A nanobody against a DUF3892 domain-containing protein

The surface covered by the nanobody ran from a largely hydrophobic helix, across neighbouring strands, to a loop rich in basic and polar side chains. It belonged to a DUF3892 domain-containing protein from Lentilactobacillus hilgardii. All structures and changes in binding described here came from computation, and none from measurement.

Target sequence: MEYQIIAIHLNQRSKSKKITKVRLSNGEVQTAFLIAANLMNHDKYYYVIHDAASTKFPIKCDYTIYGTPFIKTVARDTNSKDDLLKLPKF

Starting nanobody: QVQLVEYGGGSVQAGGYLRLSCVASGSIFRTYVLGWYRQAPGKERELVASIDSDGTILYADSVKGRFTISRDNAKNTVYLQMNSLKPEDTAVYYCAAFDLEYLEISYWGQGTQVTVSS

The predicted pose of the binder on its target:
């Protein structure tokens, strides 16, 4: 399956940029834990930005020191910005 | 108050099996990601397997295909079935409850020793 992320949720008590939930274009809200499981089953997640019309930007999970997943953009090149954090927040 | 209690550790020979149990309070069982972590002597504590309240499961690569995590909602219990055990599985195994919203472990169990001899 391929999913489009349209909004993100950040930890309410933290200034960290870790994404713990996302809203998909189909209306579904998924936790980072469910996304990690789906990525391991070869599903794909992406977001788009309006400046790069129709370009799909992939995401990945990273893990805390406690082994719990969180969402981040895939860094492909030097000086990549994390434009995932620019999506609407909920 | 005791929030997580592990059972089922012990000693077995390589190729053997064990089943661990973690009994949680009802509120913890319903709301947290429950998981098993292990710590071998001289090593960092590492995730083994975890399961959320909807039954979504993650495994560490080192145990995939050999270990199975499951939950019994009637007993507020999470199980770790460990098959095809190897000496490198020797560790103290901890049950833990992780709050995905705050990205922290809120509760640890006391730990149970698993020893696998060759």
């Amino acid at each position: 399956m391929e999913y489009q992320i349209i909004a993100i949720h950040l930890n309410q008590r933290s200034k960290s940029k870790k994404i713990t939930k996302v809203r998909l274009s189909n209306g579904e809200v998924q936790t980072a834990f469910l996304i990690a499981a789906n990525l391991m089953n070869h599903d794909k997640y992406y977001y788009v930005i309006h400046d790069a019309a129709s370009t799909k930007f992939p995401i990945k999970c990273d893990y805390t020191i406690y082994g719990t997943p969180f969402i981040k953009t895939v860094a492909r090149d030097t000086n990549s910005k994390d434009d995932l954090l620019k999506l609407p927040k909920f | 108050q005791v929030q997580l209690v592990e059972y089922g550790g012990g000693s077995v020979q390589a190729g053997g099996y064990l089943r661990l149990s973690c009994v949680a309070s009802g509120s913890i069982f319903r709301t947290y990601v429950l998981g098993w972590y292990r710590q071998a002597p001289g090593k960092e504590r590492e995730l083994v397997a975890s399961i959320d309240s909807d039954g979504t499961i993650l495994y560490a690569d080192s145990v995939k295909g050999r270990f199975t995590i499951s939950r019994d909602n009637a007993k507020n219990t999470v199980y770790l079935q460990m098959n095809s055990l190897k000496p490198e599985d020797t560790a103290v195994y901890y049950c833990a409850a992780f709050d995905l919203e705050y990205l922290e472990i809120s509760y640890w169990g006391q730990g149970t020793q698993v020893t696998v001899s060759s």

Residues were numbered sequentially along each chain, without an antibody numbering scheme. At the start, the binder's Val33 in CDR1 and Ser50, Asp52, Thr56 and Leu58 in CDR2 surrounded the target's helical Phe33. CDR3 reached toward the target's Asn11, Arg13, Lys18 and Thr68. Every edit was made in the binder, on the running best.

Trial 1 changed leucine 58 to arginine, leucine 100 to proline, tyrosine 102 to valine and isoleucine 105 to leucine, and ranked far lower. Leu58 had lain against the target's Phe33, Ala37, Met40 and Pro69, probably poor surroundings for a charge. No reliable pose emerged to show the new contacts.

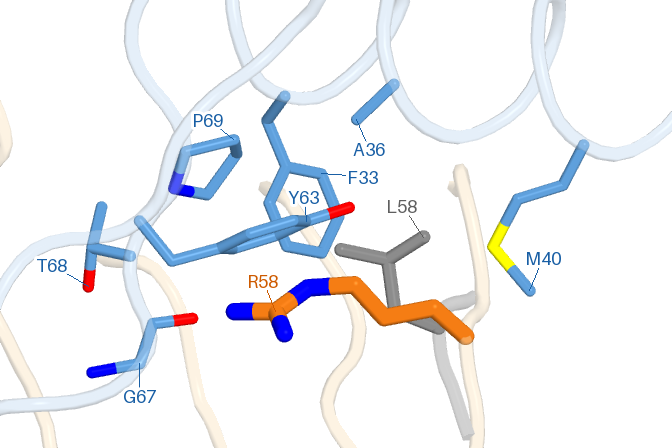
Leucine 58 to arginine, overlaid on the earlier pose near the target's Phe33 and Met40, with the old side chain gray, the new orange and target residues blue. Dashes in these pictures mark polar contacts in a single prediction; only those that persist from model to model count as bonds in the text.

Trial 2 combined aspartate 52 to phenylalanine, leucine 58 to arginine, phenylalanine 98 to lysine and glutamate 101 to leucine. Predicted affinity decreased sharply, and placement was uncertain. Arginine again faced the hydrophobic helix, though the other edits could also have been responsible.

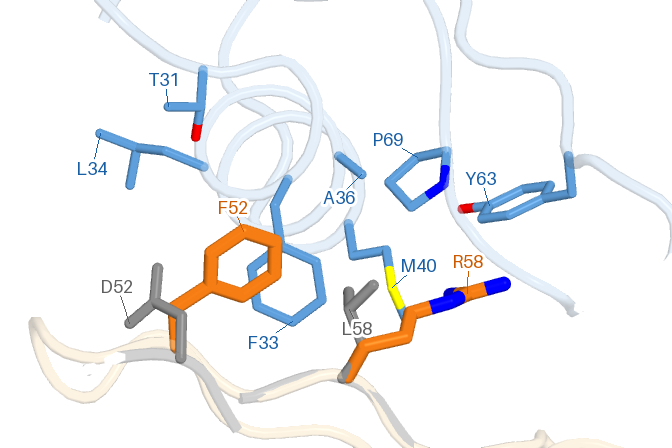
Leucine 58 to arginine and aspartate 52 to phenylalanine, overlaid on the earlier pose near the target's Phe33 and Met40.

Trial 3, with serine 50 to asparagine, isoleucine 51 to leucine, phenylalanine 98 to methionine and isoleucine 105 to leucine, ranked lower. Ser50 had touched the target's Phe33, and Phe98 its Thr68. With no dependable pose, the cause remained unclear.

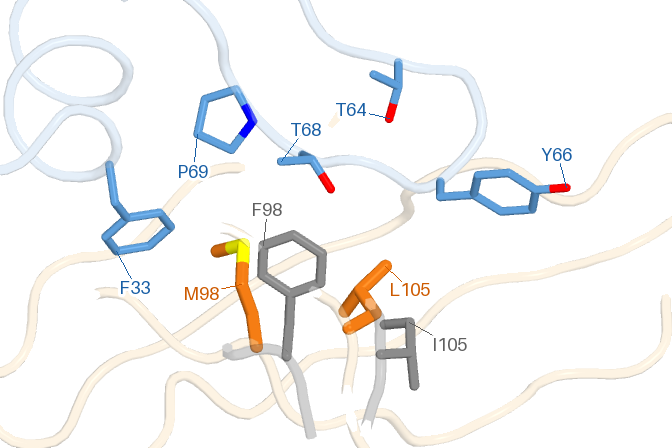
Phenylalanine 98 to methionine and isoleucine 105 to leucine, with the target's Tyr66 and Thr68.

In trial 4, tyrosine 102 to glutamate increased predicted affinity. The CDR3 tyrosine had rested against the target's Asn11 and Arg13. Glutamate kept the Arg13 contact and added a salt bridge to it, suggesting that this loop rewarded an opposite charge more than an aromatic ring. This became the running best.

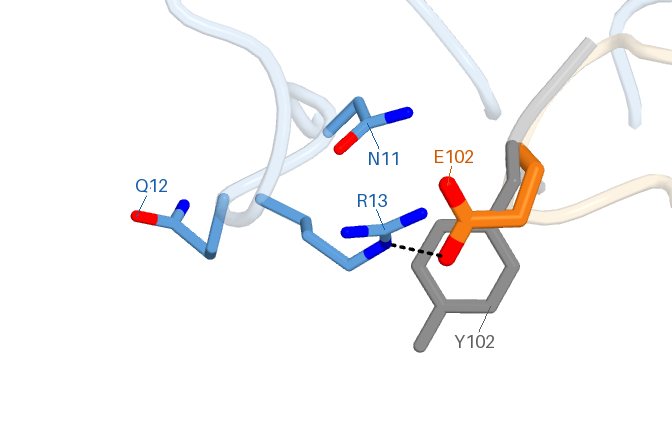
Tyrosine 102 to glutamate, with the target's Asn11, Gln12 and Arg13.

Trial 5 made threonine 56 to isoleucine, phenylalanine 98 to arginine, leucine 100 to arginine and serine 106 to aspartate, and ranked higher. Ile56 kept threonine's contacts with the target's Phe33 and Leu34, presenting a more hydrophobic surface. Arg98 added a hydrogen bond to the target's Thr68, while Asp106 formed a salt bridge with its Arg13 where serine had made no lasting contact. Arg100, however, lost leucine's packing on the target's Phe33 and only grazed Thr31. The binder's framework Tyr37 gained a hydrogen bond to the target's Tyr66 backbone, and its Glu101 lost one to Asn11. No edit could take sole credit, and all four were carried forward.

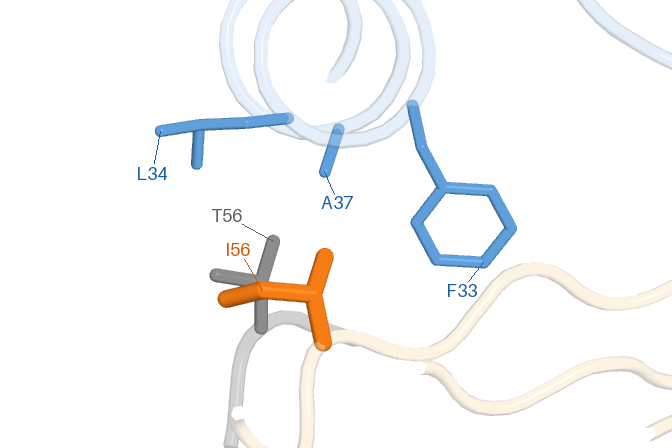
Threonine 56 to isoleucine, with the target's Phe33, Leu34 and Ala37.

Trial 6 brought aspartate 52 to threonine, arginine 98 to leucine, arginine 100 to lysine and glutamate 102 to threonine, with a large decrease in predicted affinity. Thr102 still touched the target's Arg13 but lacked glutamate's salt bridge and hydrogen bonds to the Gln12 and Arg13 backbone. Leu98 offered no hydrogen bond to the target's Thr68. These losses plausibly outweighed a new bridge from the binder's Asp99 to Arg13.

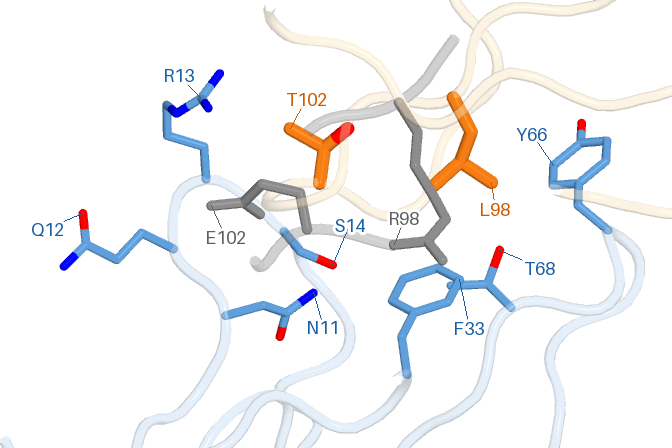
Glutamate 102 to threonine and arginine 98 to leucine, with the target's Gln12, Arg13 and Thr68.

Aspartate 52 to asparagine, alone in trial 7, ranked lower. Both side chains lay against the target's Phe33, so the contacts did not explain the preference for the charged one.

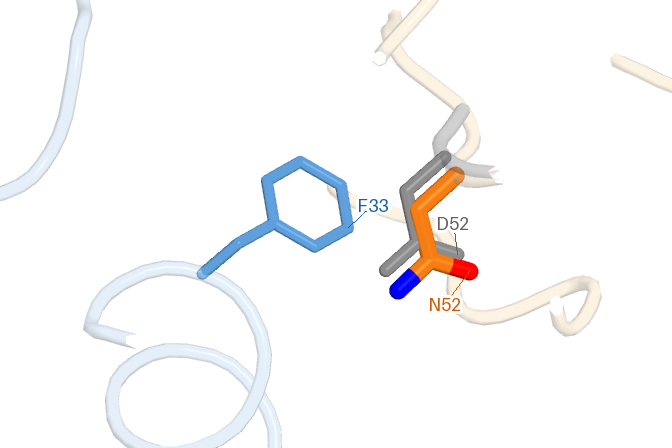
Aspartate 52 to asparagine, with the target's Phe33.

Trial 8 paired aspartate 52 to serine with glutamate 102 to isoleucine, and predicted affinity decreased steeply. The pose was unreliable, but isoleucine had no carboxylate to offer the target's Arg13 loop, a likely cost.

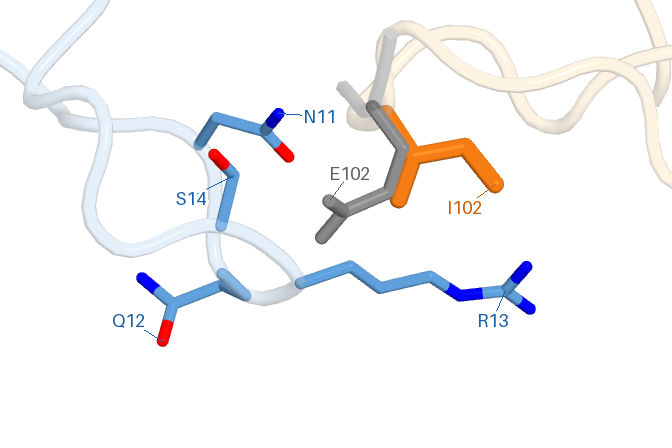
Glutamate 102 to isoleucine, with the target's Asn11, Gln12 and Arg13.

In trial 9, isoleucine 56 to tyrosine, leucine 58 to valine, glutamate 102 to histidine and aspartate 106 to threonine ranked much lower. Both edited acids had bridged to the target's Arg13, and both edited CDR2 residues had covered its helix. Either disruption could have mattered, as no convincing pose was found.

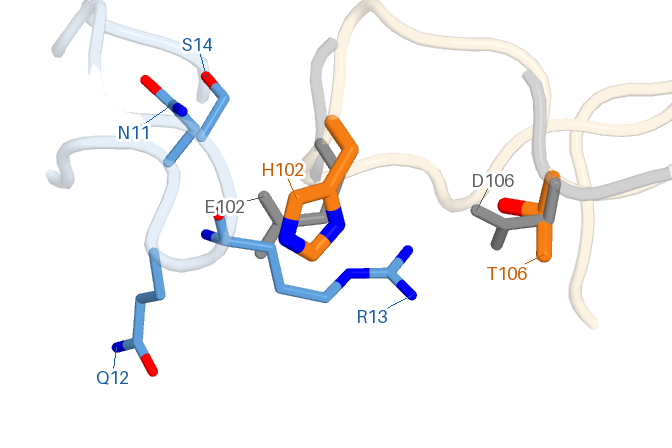
Glutamate 102 to histidine and aspartate 106 to threonine, overlaid on the earlier pose near the target's Gln12 and Arg13.

Trial 10 tested glycine 55 to leucine, and predicted affinity decreased. Neither residue made steady contact with the target. Glycine permits unusual backbone angles, so the CDR2 turn may have depended on it.

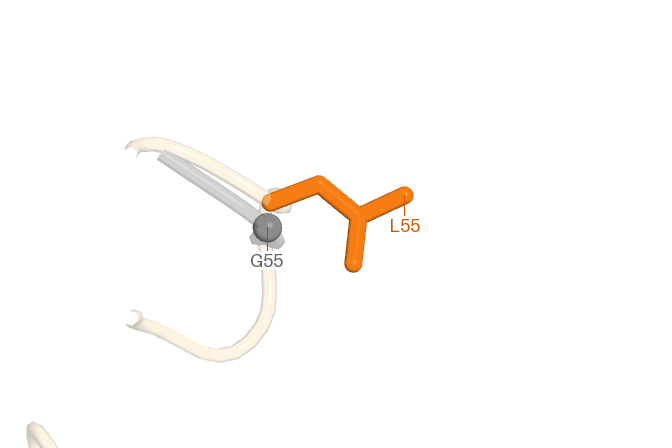
Glycine 55 to leucine, with no target residue close enough to draw.

Trial 11 joined arginine 98 to glycine with leucine 103 to valine and ranked far lower, without a trustworthy pose. Glycine removed the side chain that had bonded to the target's Thr68. Leu103 had nestled among the target's Asn11, Lys18 and Thr64, a space the shorter valine might not fill.

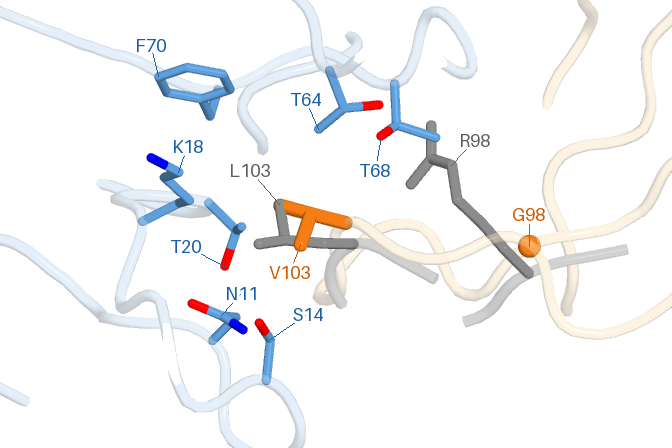
Leucine 103 to valine and arginine 98 to glycine, with the target's Asn11, Lys18, Thr64 and Thr68.

With isoleucine 57 to serine, leucine 58 to phenylalanine, glutamate 101 to aspartate and leucine 103 to valine, trial 12 decreased predicted affinity greatly. Glu101 had formed a salt bridge with the target's Lys21, and aspartate kept the charge with less reach. An uncertain pose left that explanation untested.

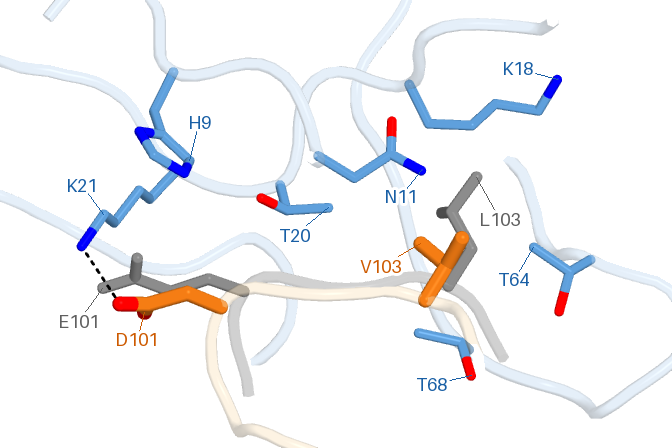
Leucine 103 to valine and glutamate 101 to aspartate, with the target's Lys18, Thr20 and Lys21.

Trial 13 introduced isoleucine 57 to leucine, leucine 58 to isoleucine, arginine 98 to asparagine and arginine 100 to tryptophan. It ranked far lower and could not be placed reliably. Isoleucine branches nearer the backbone than Leu58 did and may have fitted the target's helix poorly, though this edit was not isolated.

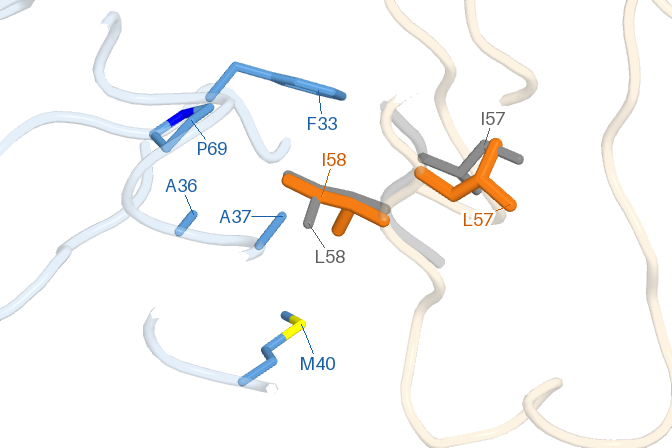
Leucine 58 to isoleucine and isoleucine 57 to leucine, with the target's Phe33, Ala37 and Met40.

Predicted affinity decreased markedly in trial 14, on changing isoleucine 51 to proline and isoleucine 105 to tyrosine. Ile51 had only brushed the target's Phe33, while Ile105 had leaned on its Tyr66. Proline might have distorted the binder's strand, but no credible pose was available.

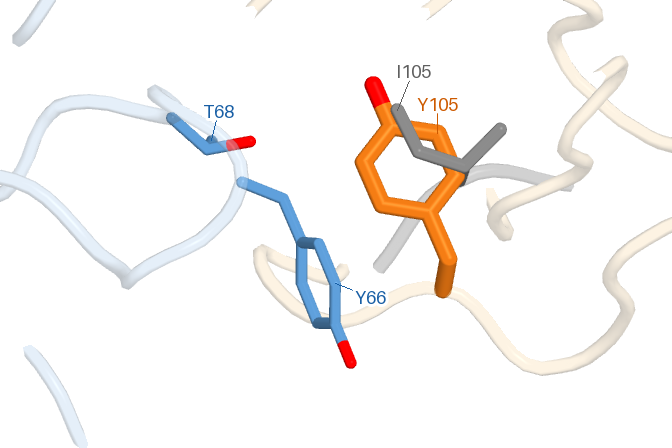
Isoleucine 105 to tyrosine, with the target's Tyr66 and Thr68.

Trial 15 changed valine 33 to isoleucine and isoleucine 57 to glycine, and ranked higher. The binder's Ile33 met the target's Phe33 as valine had, perhaps more snugly with its extra carbon. Position 57 remained at the margin of that ring. The binder's Arg100 gained packing on Thr31, while its Ile56 lost Leu34. Both edits were kept, their separate effects unknown.

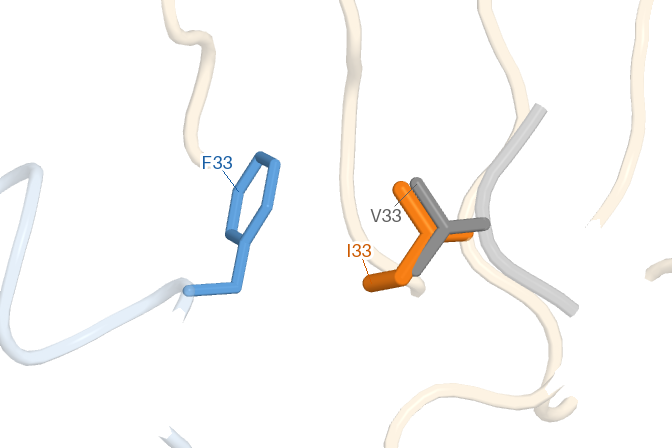
Valine 33 to isoleucine, with the target's Phe33.

Tyrosine 32 to glutamate and serine 50 to proline, in trial 16, ranked much lower. Tyr32 had skimmed the target's Arg13, yet glutamate made no steady contact, so an acid did not automatically find that partner. Pro50 kept the target's Phe33 and added Gly67, but the binder's Ile33, Arg98 and Arg100 lost packing, suggesting a shifted fit.

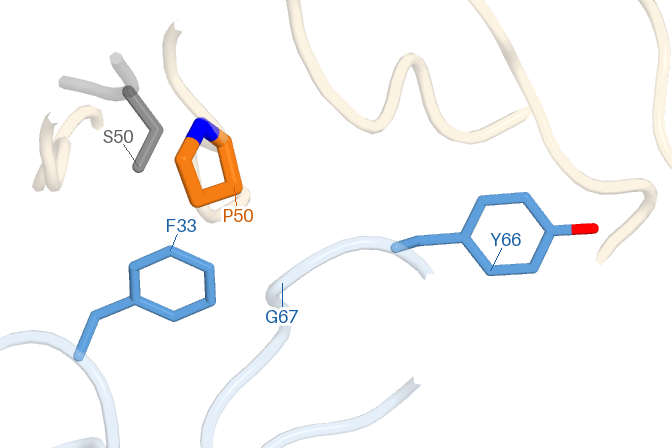
Serine 50 to proline, with the target's Phe33, Tyr66 and Gly67.

Trial 17 combined aspartate 52 to serine, isoleucine 56 to valine, arginine 98 to leucine and leucine 103 to valine, and predicted affinity decreased substantially. Ser52 and Val56 still touched the target's Phe33, and Leu98 its Thr68. Val103 kept the backbone hydrogen bond to Thr68 but no longer reached Asn11. These modest differences only partly explained the drop.

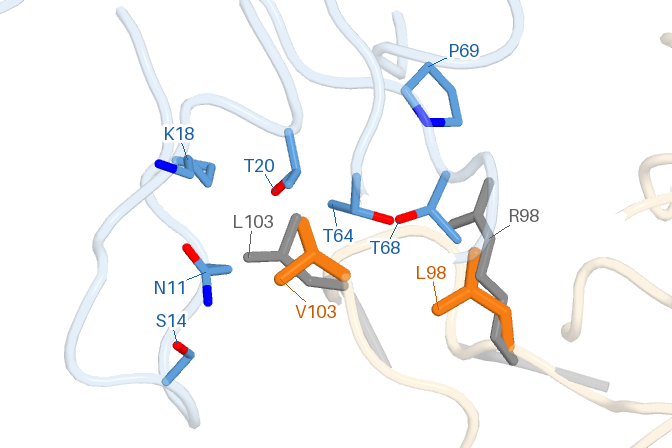
Leucine 103 to valine and arginine 98 to leucine, with the target's Asn11, Lys18 and Thr68.

The overall best came from trial 15 and carried the edits of trials 4, 5 and 15. It ranked far higher than the start, with a moderately confident modelled interface.

Final nanobody: QVQLVEYGGGSVQAGGYLRLSCVASGSIFRTYILGWYRQAPGKERELVASIDSDGIGLYADSVKGRFTISRDNAKNTVYLQMNSLKPEDTAVYYCAARDREELEIDYWGQGTQVTVSS

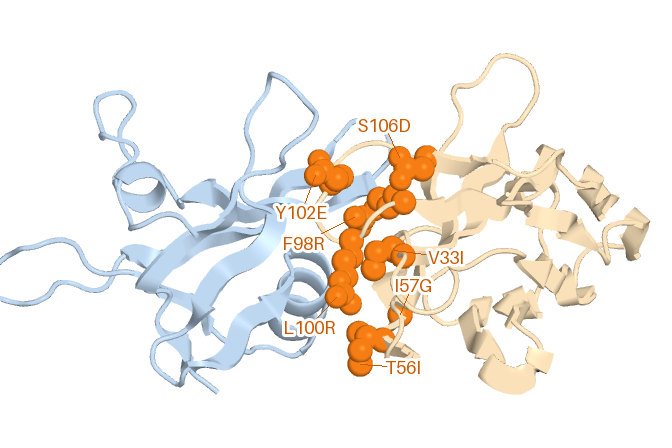
The final complex, target pale blue and binder pale orange, with side chains that differ from the start as orange spheres.

The predictions favored aliphatic cover for the target's helix, with the binder's Ile33 and Ile56 on Phe33 and its Leu58 spanning Phe33, Ala36, Ala37 and Met40. They favored acids facing the target's basic residues: Asp99 and Asp106 bridged to Arg13, Glu101 bridged to Lys21, and Glu102 ended up hydrogen bonded to the Gln12 and Arg13 backbone. Between these regions, the binder's Tyr37, Arg98 and Leu103 held the target's stretch from Thr64 to Thr68. Single edits supported glutamate at binder position 102 and argued against asparagine at 52 and leucine at 55. More tentatively, since the evidence came from combined edits, the predictions favored keeping Leu58 and Arg98, leaving Leu103 unshortened, and avoiding proline at 50, 51 and 100.